# Mutating a minibinder against a Pseudomonadota sortase

Target sortase: MQIRDATLADVPAITRIYTESVRNGVASYELTPPGEAEMTRRFSTICGNGYPYLVAEADGKVMGYAYASAFRTRPAYRWSVEDSIYLDPEARGRGYGKALLHALIAGCETLGFRQMIAVIGGAHPASIAVHQKAGFVHSGMISGSGHKHGSWLDTVFMQRQLGEGKATDPDPEIYPGTLFMG

Starting minibinder: MSPFTIEELDEIQSALRPLSRRLYAQASQNPGSPELRRAYRAARRLLKQASDLLLEQVDEEERRRQ

Modelled complex:
């Protein structure tokens, strides 16, 4: 398996994987799968804002993807990122999620982000386990925050320090993203 | 209209991402270097501009198909 930067050529596969997740899972609280044009816009925006966007590839096939994004958009949050990971059903239980998450953590640490937050829809046990093994700790739960597939869903928050975390002040002159430039 | 195609903008964005990461590391390890800070900020700004141009081309293609 190879973890690499995603390119525009990966967007059809990313769209297919996300569509399955939207239709059949609770990791996303989206109800209608977006098309390729919208997924292209999301991909380009995330990359243009300076966040890592990765795919896991095996034998020429994209098995999953992961990216970081702003946790919240007010400027004081700029050093915190949210991780997102989506796997092809064939890739589940085979270590692709772990590999993508570790690569995303390393990429965000190299870029100088200080916290990574997982927002886990439906309190999904596999997602919690992958994040726990990667050093995330439970930070809270918002009960009944989503409704999908005819059920109320609890949303679990987990977090992990990146790099120096809160032990040192960040340098805003070299902020790694563009979302809060200026 | 952008002077670049979507394919060209993807290639530019794909090149600027690893460059921006490398320049960030150099600037953060050399805080007394205004040259490295300028190079990093320029690469970051170019990456954003490539993204904005790509988004414009995607929107234009959607309009042409309607």
């Amino acid at each position: 398996m190879q973890i690499r930067d995603a390119t525009l050529a990966d967007v059809p596969a990313i769209t297919r994987i996300y569509t399955e997740s939207v239709r059949n899972g609770v990791a996303s609280y989206e109800l209608t799968p977006p098309g390729e044009a919208e997924m292209t816009r999301r991909f380009s925006t995330i990359c243009g804002n300076g966040y890592p966007y990765l795919v896991a590839e095996a034998d020429g096939k994209v098995m999953g993807y992961a990216y970081a994004s702003a946790f919240r958009t007010r400027p004081a949050y700029r050093w915190s990122v949210e991780d997102s990971i989506y796997l092809d059903p064939e890739a589940r239980g085979r270590g692709y999620g772990k590999a993508l998450l570790h690569a995303l953590i390393a990429g965000c640490e190299t870029l100088g982000f200080r916290q990574m937050i997982a927002v886990i829809g439906g309190a999904h046990p596999a997602s919690i386990a992958v994040h726990q093994k990667a050093g995330f700790v439970h930070s809270g739960m918002i009960s009944g925050s989503g409704h999908k597939h005819g059920s109320w869903l609890d949303t679990v928050f987990m977090q992990r320090q990146l790099g120096e975390g809160k032990a040192t002040d960040p340098d805003p002159e070299i902020y790694p993203g563009t979302l809060f430039m200026g | 209209m952008s002077p670049f195609t979507i394919e060209e903008l993807d290639e530019i964005q794909s090149a600027l991402r690893p460059l921006s990461r490398r320049l960030y590391a150099q600037a953060s390890q050399n805080p007394g270097s205004p040259e490295l800070r300028r190079a990093y900020r320029a690469a970051r700004r170019l990456l954003k501009q490539a993204s904005d141009l790509l988004l414009e081309q995607v929107d234009e293609e959607e309009r042409r198909r309607q």

All structures and outcomes described here are computed predictions, and none has been verified by measurement.

## R17K, Y24F, K48D and L55M

A first look at R17K, Y24F, K48D and L55M showed far weaker predicted binding than the starting design, which remained the incumbent. Originally, binder R17 met target D5, A6 and C47, Y24 hydrogen-bonded to the target's L111 backbone, and K48 and L55 rested on target T178 and R41, respectively. The variant could not be placed reliably, so the cause was unclear.

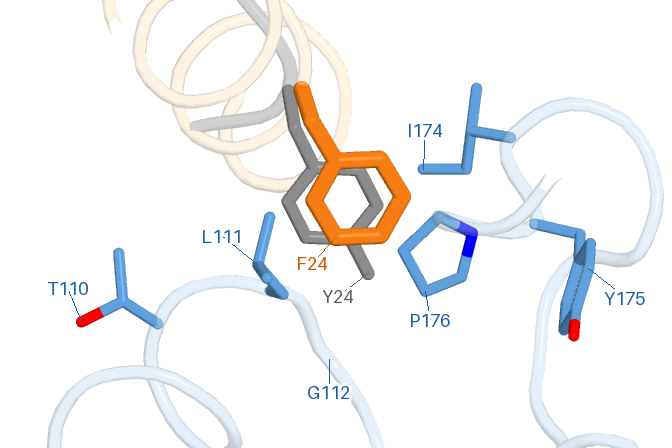
Y24F overlaid on the earlier pose near target L111 and I174, with the old side chain gray, the new orange and target residues blue. The close-ups each come from a single predicted structure, whose polar contacts are dashed; a bond that most other predictions lack is treated as absent in the text.

## R17Q and K48R

Introducing R17Q and K48R loosened predicted binding. Binder Q17, in the first helix, kept target C47 but lost D5 and the A6 backbone. In the second helix, R48 gained hydrogen bonds to target N49 and the T178 backbone, which apparently could not make up for losing arginine's reach and charge at 17.

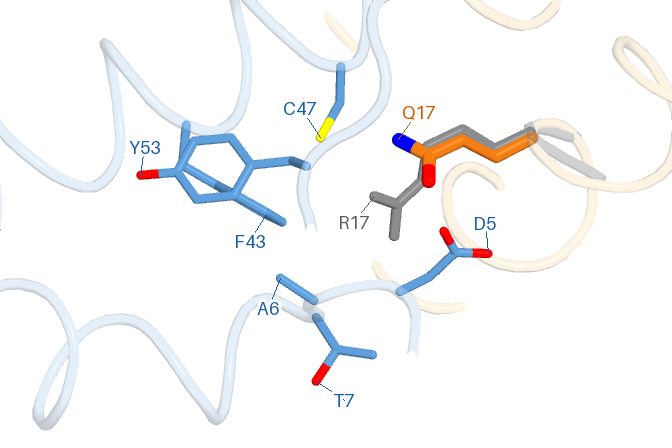
R17Q beside target D5, A6 and C47.

## Q13M and Y24F

With Q13M and Y24F, modelled binding improved, and this variant became the incumbent. Binder M13 gave up glutamine's hydrogen bonds to target S44 but stayed against C47. F24 lost the hydrogen bond to target L111, kept its packing and added P176. Nonpolar side chains may suit these patches, though the credit could not be divided.

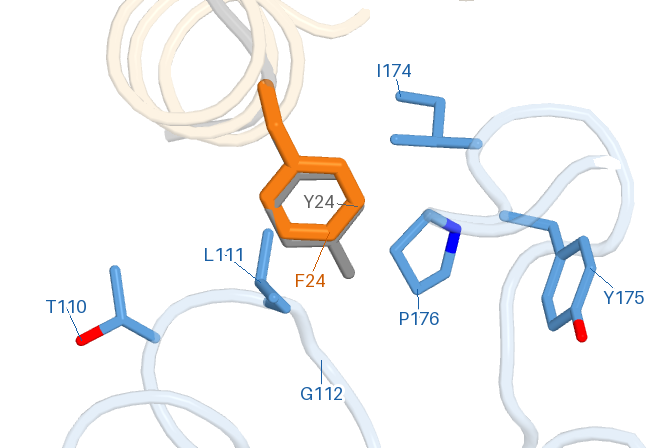
Y24F among target T110, L111, I174 and P176.

## R17Y and L47I

The binder carrying R17Y and L47I fell far below the incumbent in predicted binding. Binder R17 had formed a salt bridge with target D5 and hydrogen bonds to the A6 and Y53 backbones; tyrosine retained only C47. I47 still lay on target G48, making position 17 the likelier culprit.

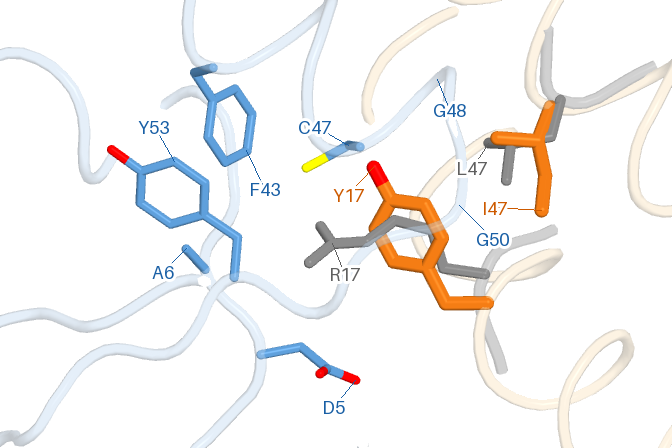
R17Y and L47I near target D5, C47, G48 and Y53.

## L47V and E62A

Next came L47V and E62A, which badly hurt predicted binding. Binder V47 still covered target G48, but A62, near the end of the second helix, could not replace glutamate's salt bridge to target R41. Binder R17 also lost its packing on target D5. The missing charge pair probably contributed.

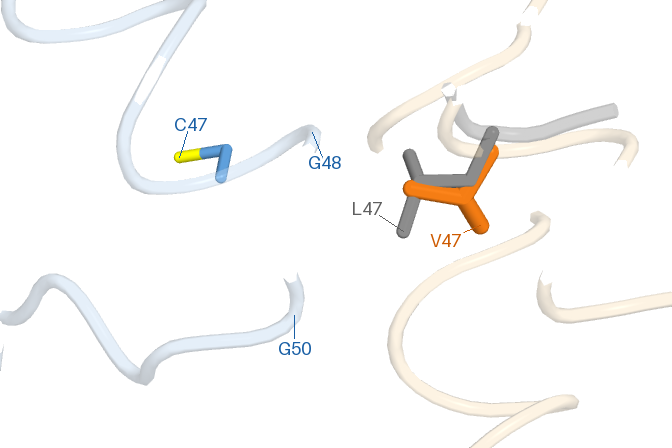
L47V beside target C47, G48 and G50.

## F24W and S28D

Judged against the incumbent, F24W and S28D left modelled binding about level and were not kept. Binder W24 hydrogen-bonded to the target's L111 and I174 backbones but let go of P176, while binder R44 lost target Y175 and T178. Position 28 stayed peripheral. Gains and losses may have cancelled.

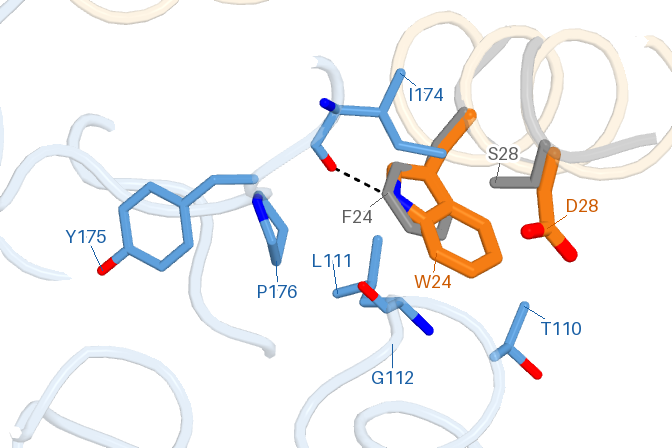
F24W and S28D near target L111, I174 and P176.

## S14T and R41K

On a quick pass, S14T and R41K looked neutral for predicted binding, and the incumbent stayed. Binder T14, like serine, only grazed target T7. Binder K41 formed a new salt bridge with target E173, perhaps adding little because binder R37 already paired with that glutamate.

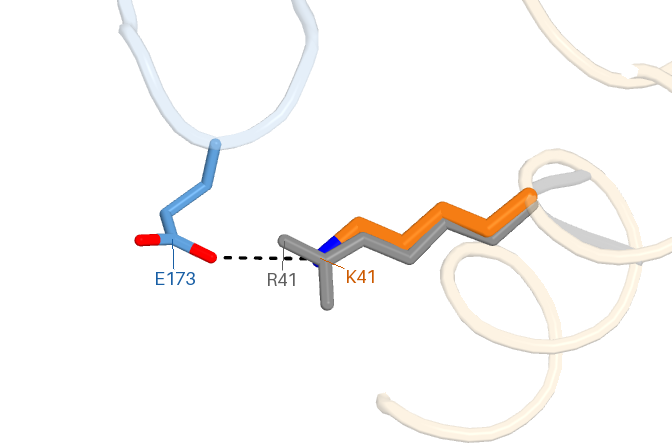
Binder R41K beside target E173.

## I6E and S51E

Introducing I6E and S51E made predicted binding much looser. No trustworthy pose emerged. In the incumbent, binder I6 brushed target L8, and S51 hydrogen-bonded to the side chain and backbone of target S44. A long, charged glutamate might not fit where serine sat so close, but that remained conjecture.

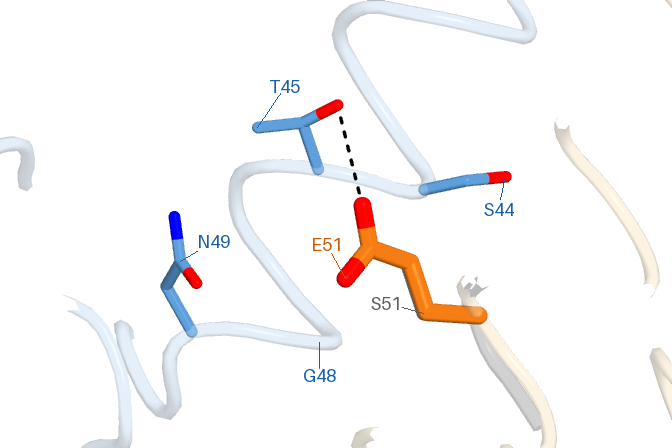
S51E near target S44, T45, G48 and N49.

## F24A and A27V

For F24A and A27V, the computed result was better binding and a new incumbent. Binder A24 kept only target L111 from the ring's broad footprint, while V27, a helical turn along, now packed against target I174. Valine may have taken over part of the ring's job; an aromatic at 24 was evidently dispensable here.

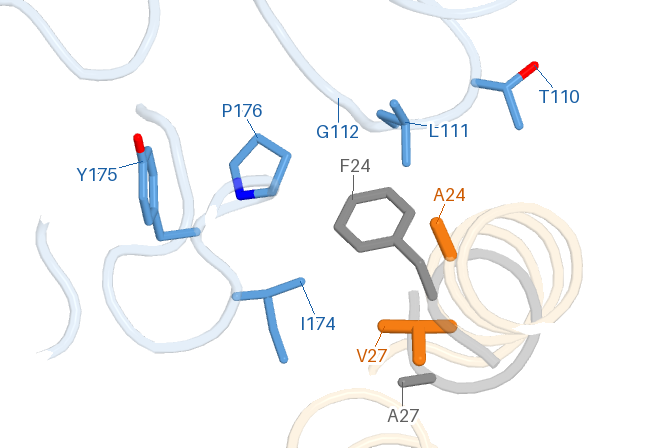
F24A and A27V near target L111 and I174.

## S20I, A25V, R45E and L55V

The binder with S20I, A25V, R45E and L55V outperformed the incumbent in predicted binding and replaced it. Binder I20, V25 and E45 merely skimmed target L111, T110 and M181, respectively, and V55 kept target R41 while releasing S44. Elsewhere, binder I6 settled onto target L8, V58 reached T40, and S51 regained a backbone hydrogen bond to S44. Better overall seating was plausible, with no single mutation clearly responsible.

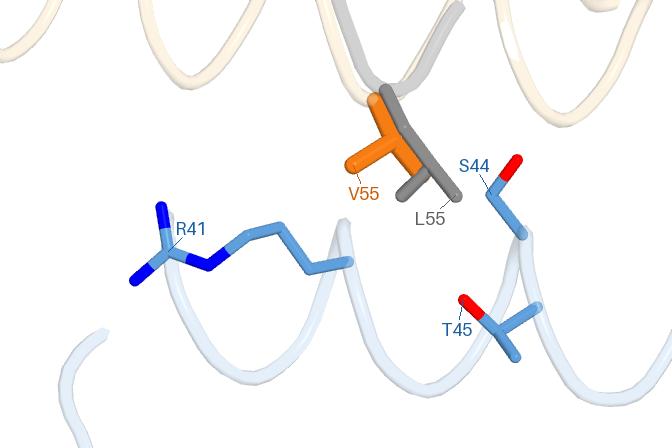
L55V beside target R41, S44 and T45.

## M13F and E45N

M13F and E45N, in turn, hurt predicted binding. Binder F13 exchanged target C47 for F43 while keeping S44, and N45 stayed marginal. Binder S51 lost hydrogen bonds to target S44, suggesting that the rigid ring disturbed a site that flexible methionine had fitted.

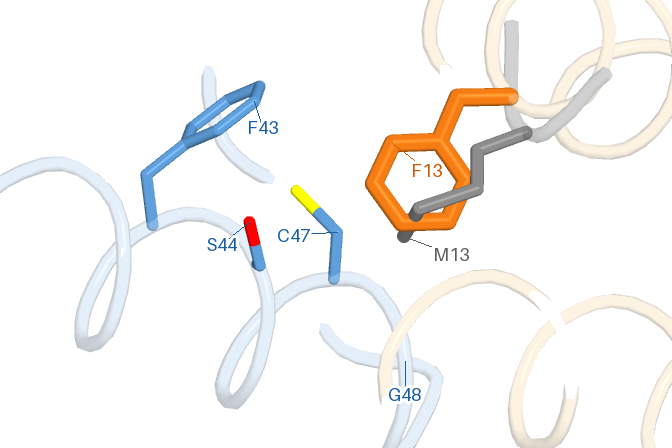
M13F among target F43, S44 and C47.

## E7M, M13N, R44W and K48Y

Against the incumbent, E7M, M13N, R44W and K48Y sharply diminished modelled binding. Binder M7 gained target L8, and W44 spread over target G50, Y175 and P176, but without arginine's hydrogen bond to the Y175 backbone. N13 lost methionine's packing, Y48 lost lysine's hydrogen bond to target N49, and binder R37 parted from target E173. The new hydrophobic contacts apparently could not compensate.

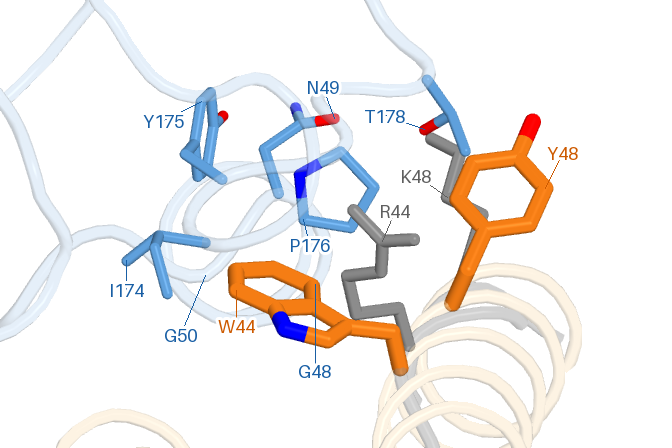
R44W and K48Y near target N49, Y175, P176 and T178.

## E7D, M13A, L47E and D59E

At first reading, E7D, M13A, L47E and D59E were a large setback for predicted binding. Binder D7 remained peripheral, A13 no longer reached target S44 or C47, and E47 lost leucine's snug fit on G48. E59 touched target R41 without aspartate's salt bridge, so preserving charge had not preserved the pairing.

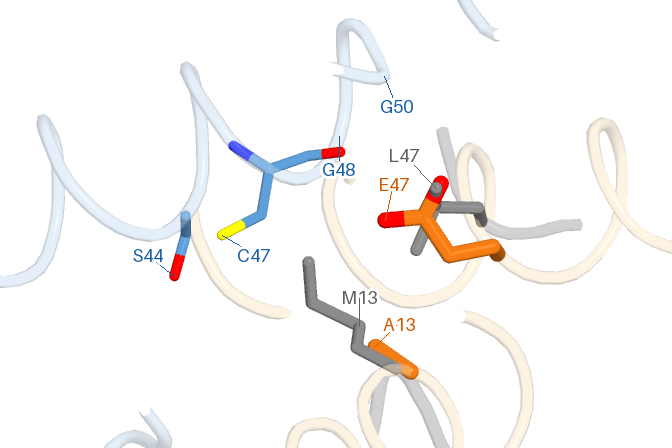
L47E and M13A near target S44, C47 and G48.

## R17Y and R21H

Introducing R17Y and R21H greatly loosened predicted binding. Binder Y17 still touched target D5, but traded A6, C47 and Y53 for P52 and the Y51 backbone. H21 packed on target L111 instead of forming arginine's salt bridge to D5. That aspartate was left without either positive partner, a likely cost.

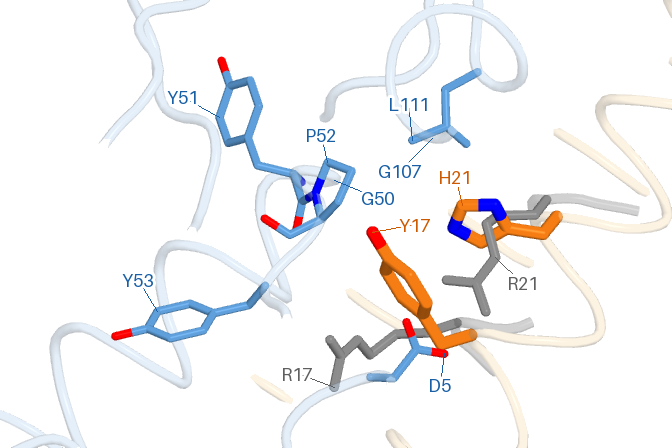
R17Y and R21H near target D5, Y51, P52 and L111.

## R21N, R44K, K48I and V55L

With R21N, R44K, K48I and V55L, computed binding worsened. Binder K44 preserved the hydrogen bond to target Y175, and L55 regained target S44. However, N21 lost the salt bridge to target D5, and I48 kept T178 but could not hydrogen-bond to N49. These polar losses may have dominated.

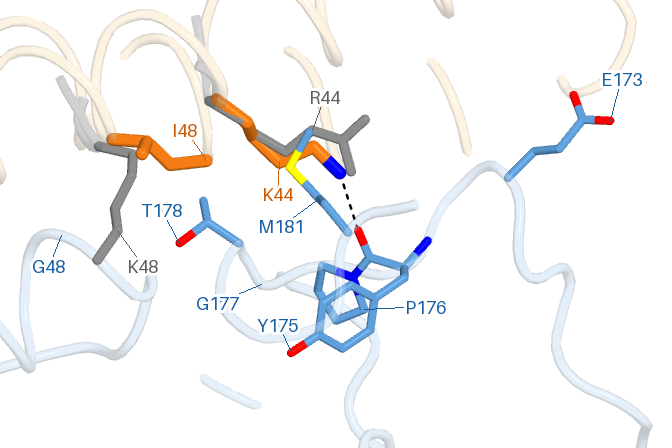
R44K and K48I near target Y175, T178 and M181.

## Y40L and R44Q

The binder bearing Y40L and R44Q roughly matched the incumbent in predicted binding without displacing it. Binder L40 surrendered tyrosine's packing and hydrogen bond at target I174, with surprisingly little effect. Q44 lost target P176 but still bonded to the Y175 backbone, suggesting that a neutral donor could serve there.

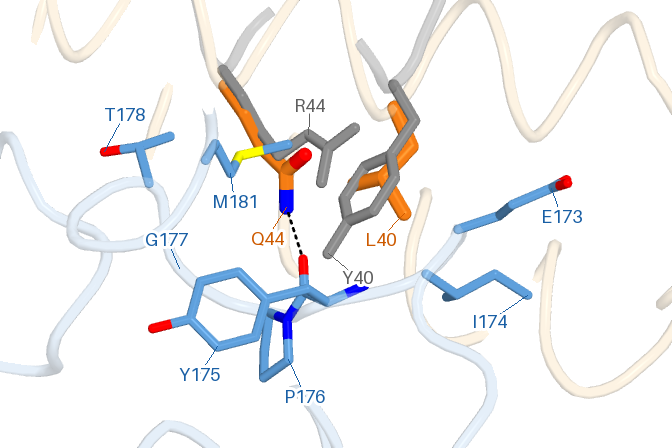
R44Q and Y40L near target I174, Y175 and P176.

## M13S, P18H, Y40G and V55S

Then came M13S, P18H, Y40G and V55S, which severely hurt modelled binding. Binder S13 and S55 were left with glancing contacts at target C47 and R41, respectively, while G40 lost I174 and H18 made no lasting contact. Packing thinned at several sites, and glycine may also have destabilized the second helix.

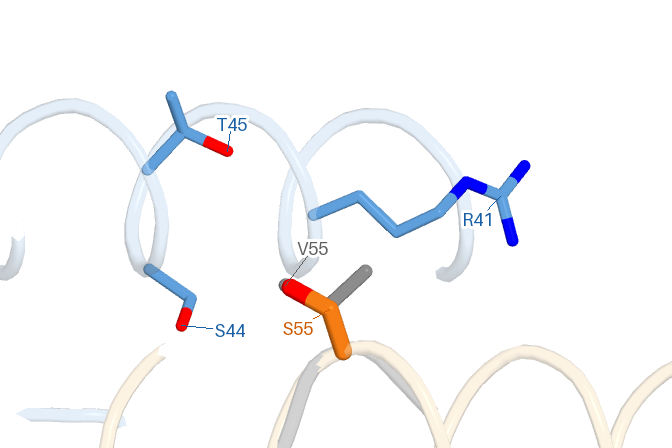
V55S beside target R41, S44 and T45.

## M13D and L47Q

Compared with the incumbent, M13D and L47Q diminished predicted binding. Binder Q47 stayed on target G48 and added a hydrogen bond to the C47 backbone, but D13 lost methionine's packing on S44 and C47. A short, charged side chain probably suited that uncharged patch poorly.

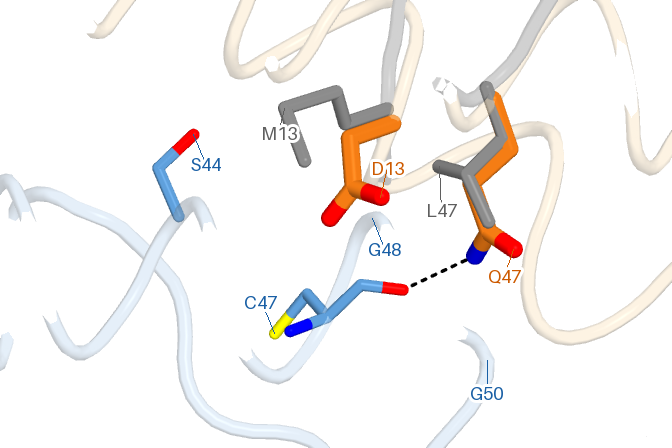
L47Q and M13D near target S44, C47 and G48.

## The final design

The best design was the incumbent established by S20I, A25V, R45E and L55V, which also carried Q13M, Y24A and A27V relative to the start. Its interface was confidently modelled, and its predicted binding was far better than the starting design's.

Final sequence: MSPFTIEELDEIMSALRPLIRRLAVQVSQNPGSPELRRAYRAARELLKQASDLLVEQVDEEERRRQ

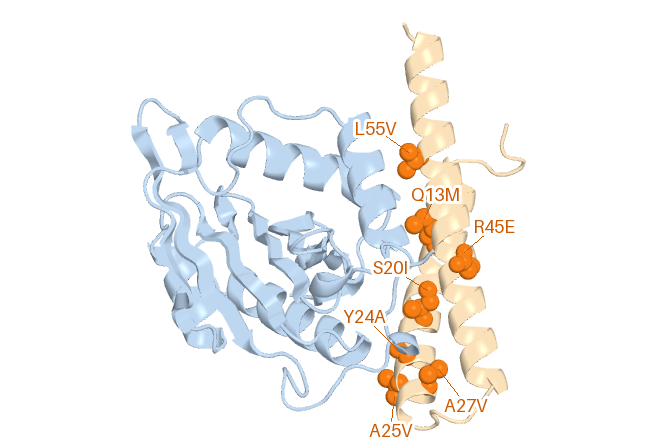
The final complex, with the target pale blue, the binder pale orange and side chains that differ from the start as orange spheres.

## What this target wants

The predictions favored charged anchors at separate sites: binder R17 and R21 around target D5, D59 and E62 against target R41, and R37 against target E173. Polar contacts came from binder D10 at the target's L8 backbone, a small S51 at target S44, K48 at target N49, and a donor at 44 for the target's Y175 backbone.

Among these, the models favored aliphatic packing: binder I6 on target L8, M13 on S44 and C47, V27 on I174, L47 on G48, and V55 and V58 around R41. Binder positions 24 and 40 did not appear to need rings.

The predictions argued against replacing the arginines at 17 and 21, disrupting the acidic pair at 59 and 62, putting a short or aromatic side chain at 13, or placing glutamate at 47 or 51. Because every variant combined mutations, these preferences for individual positions remain inferences.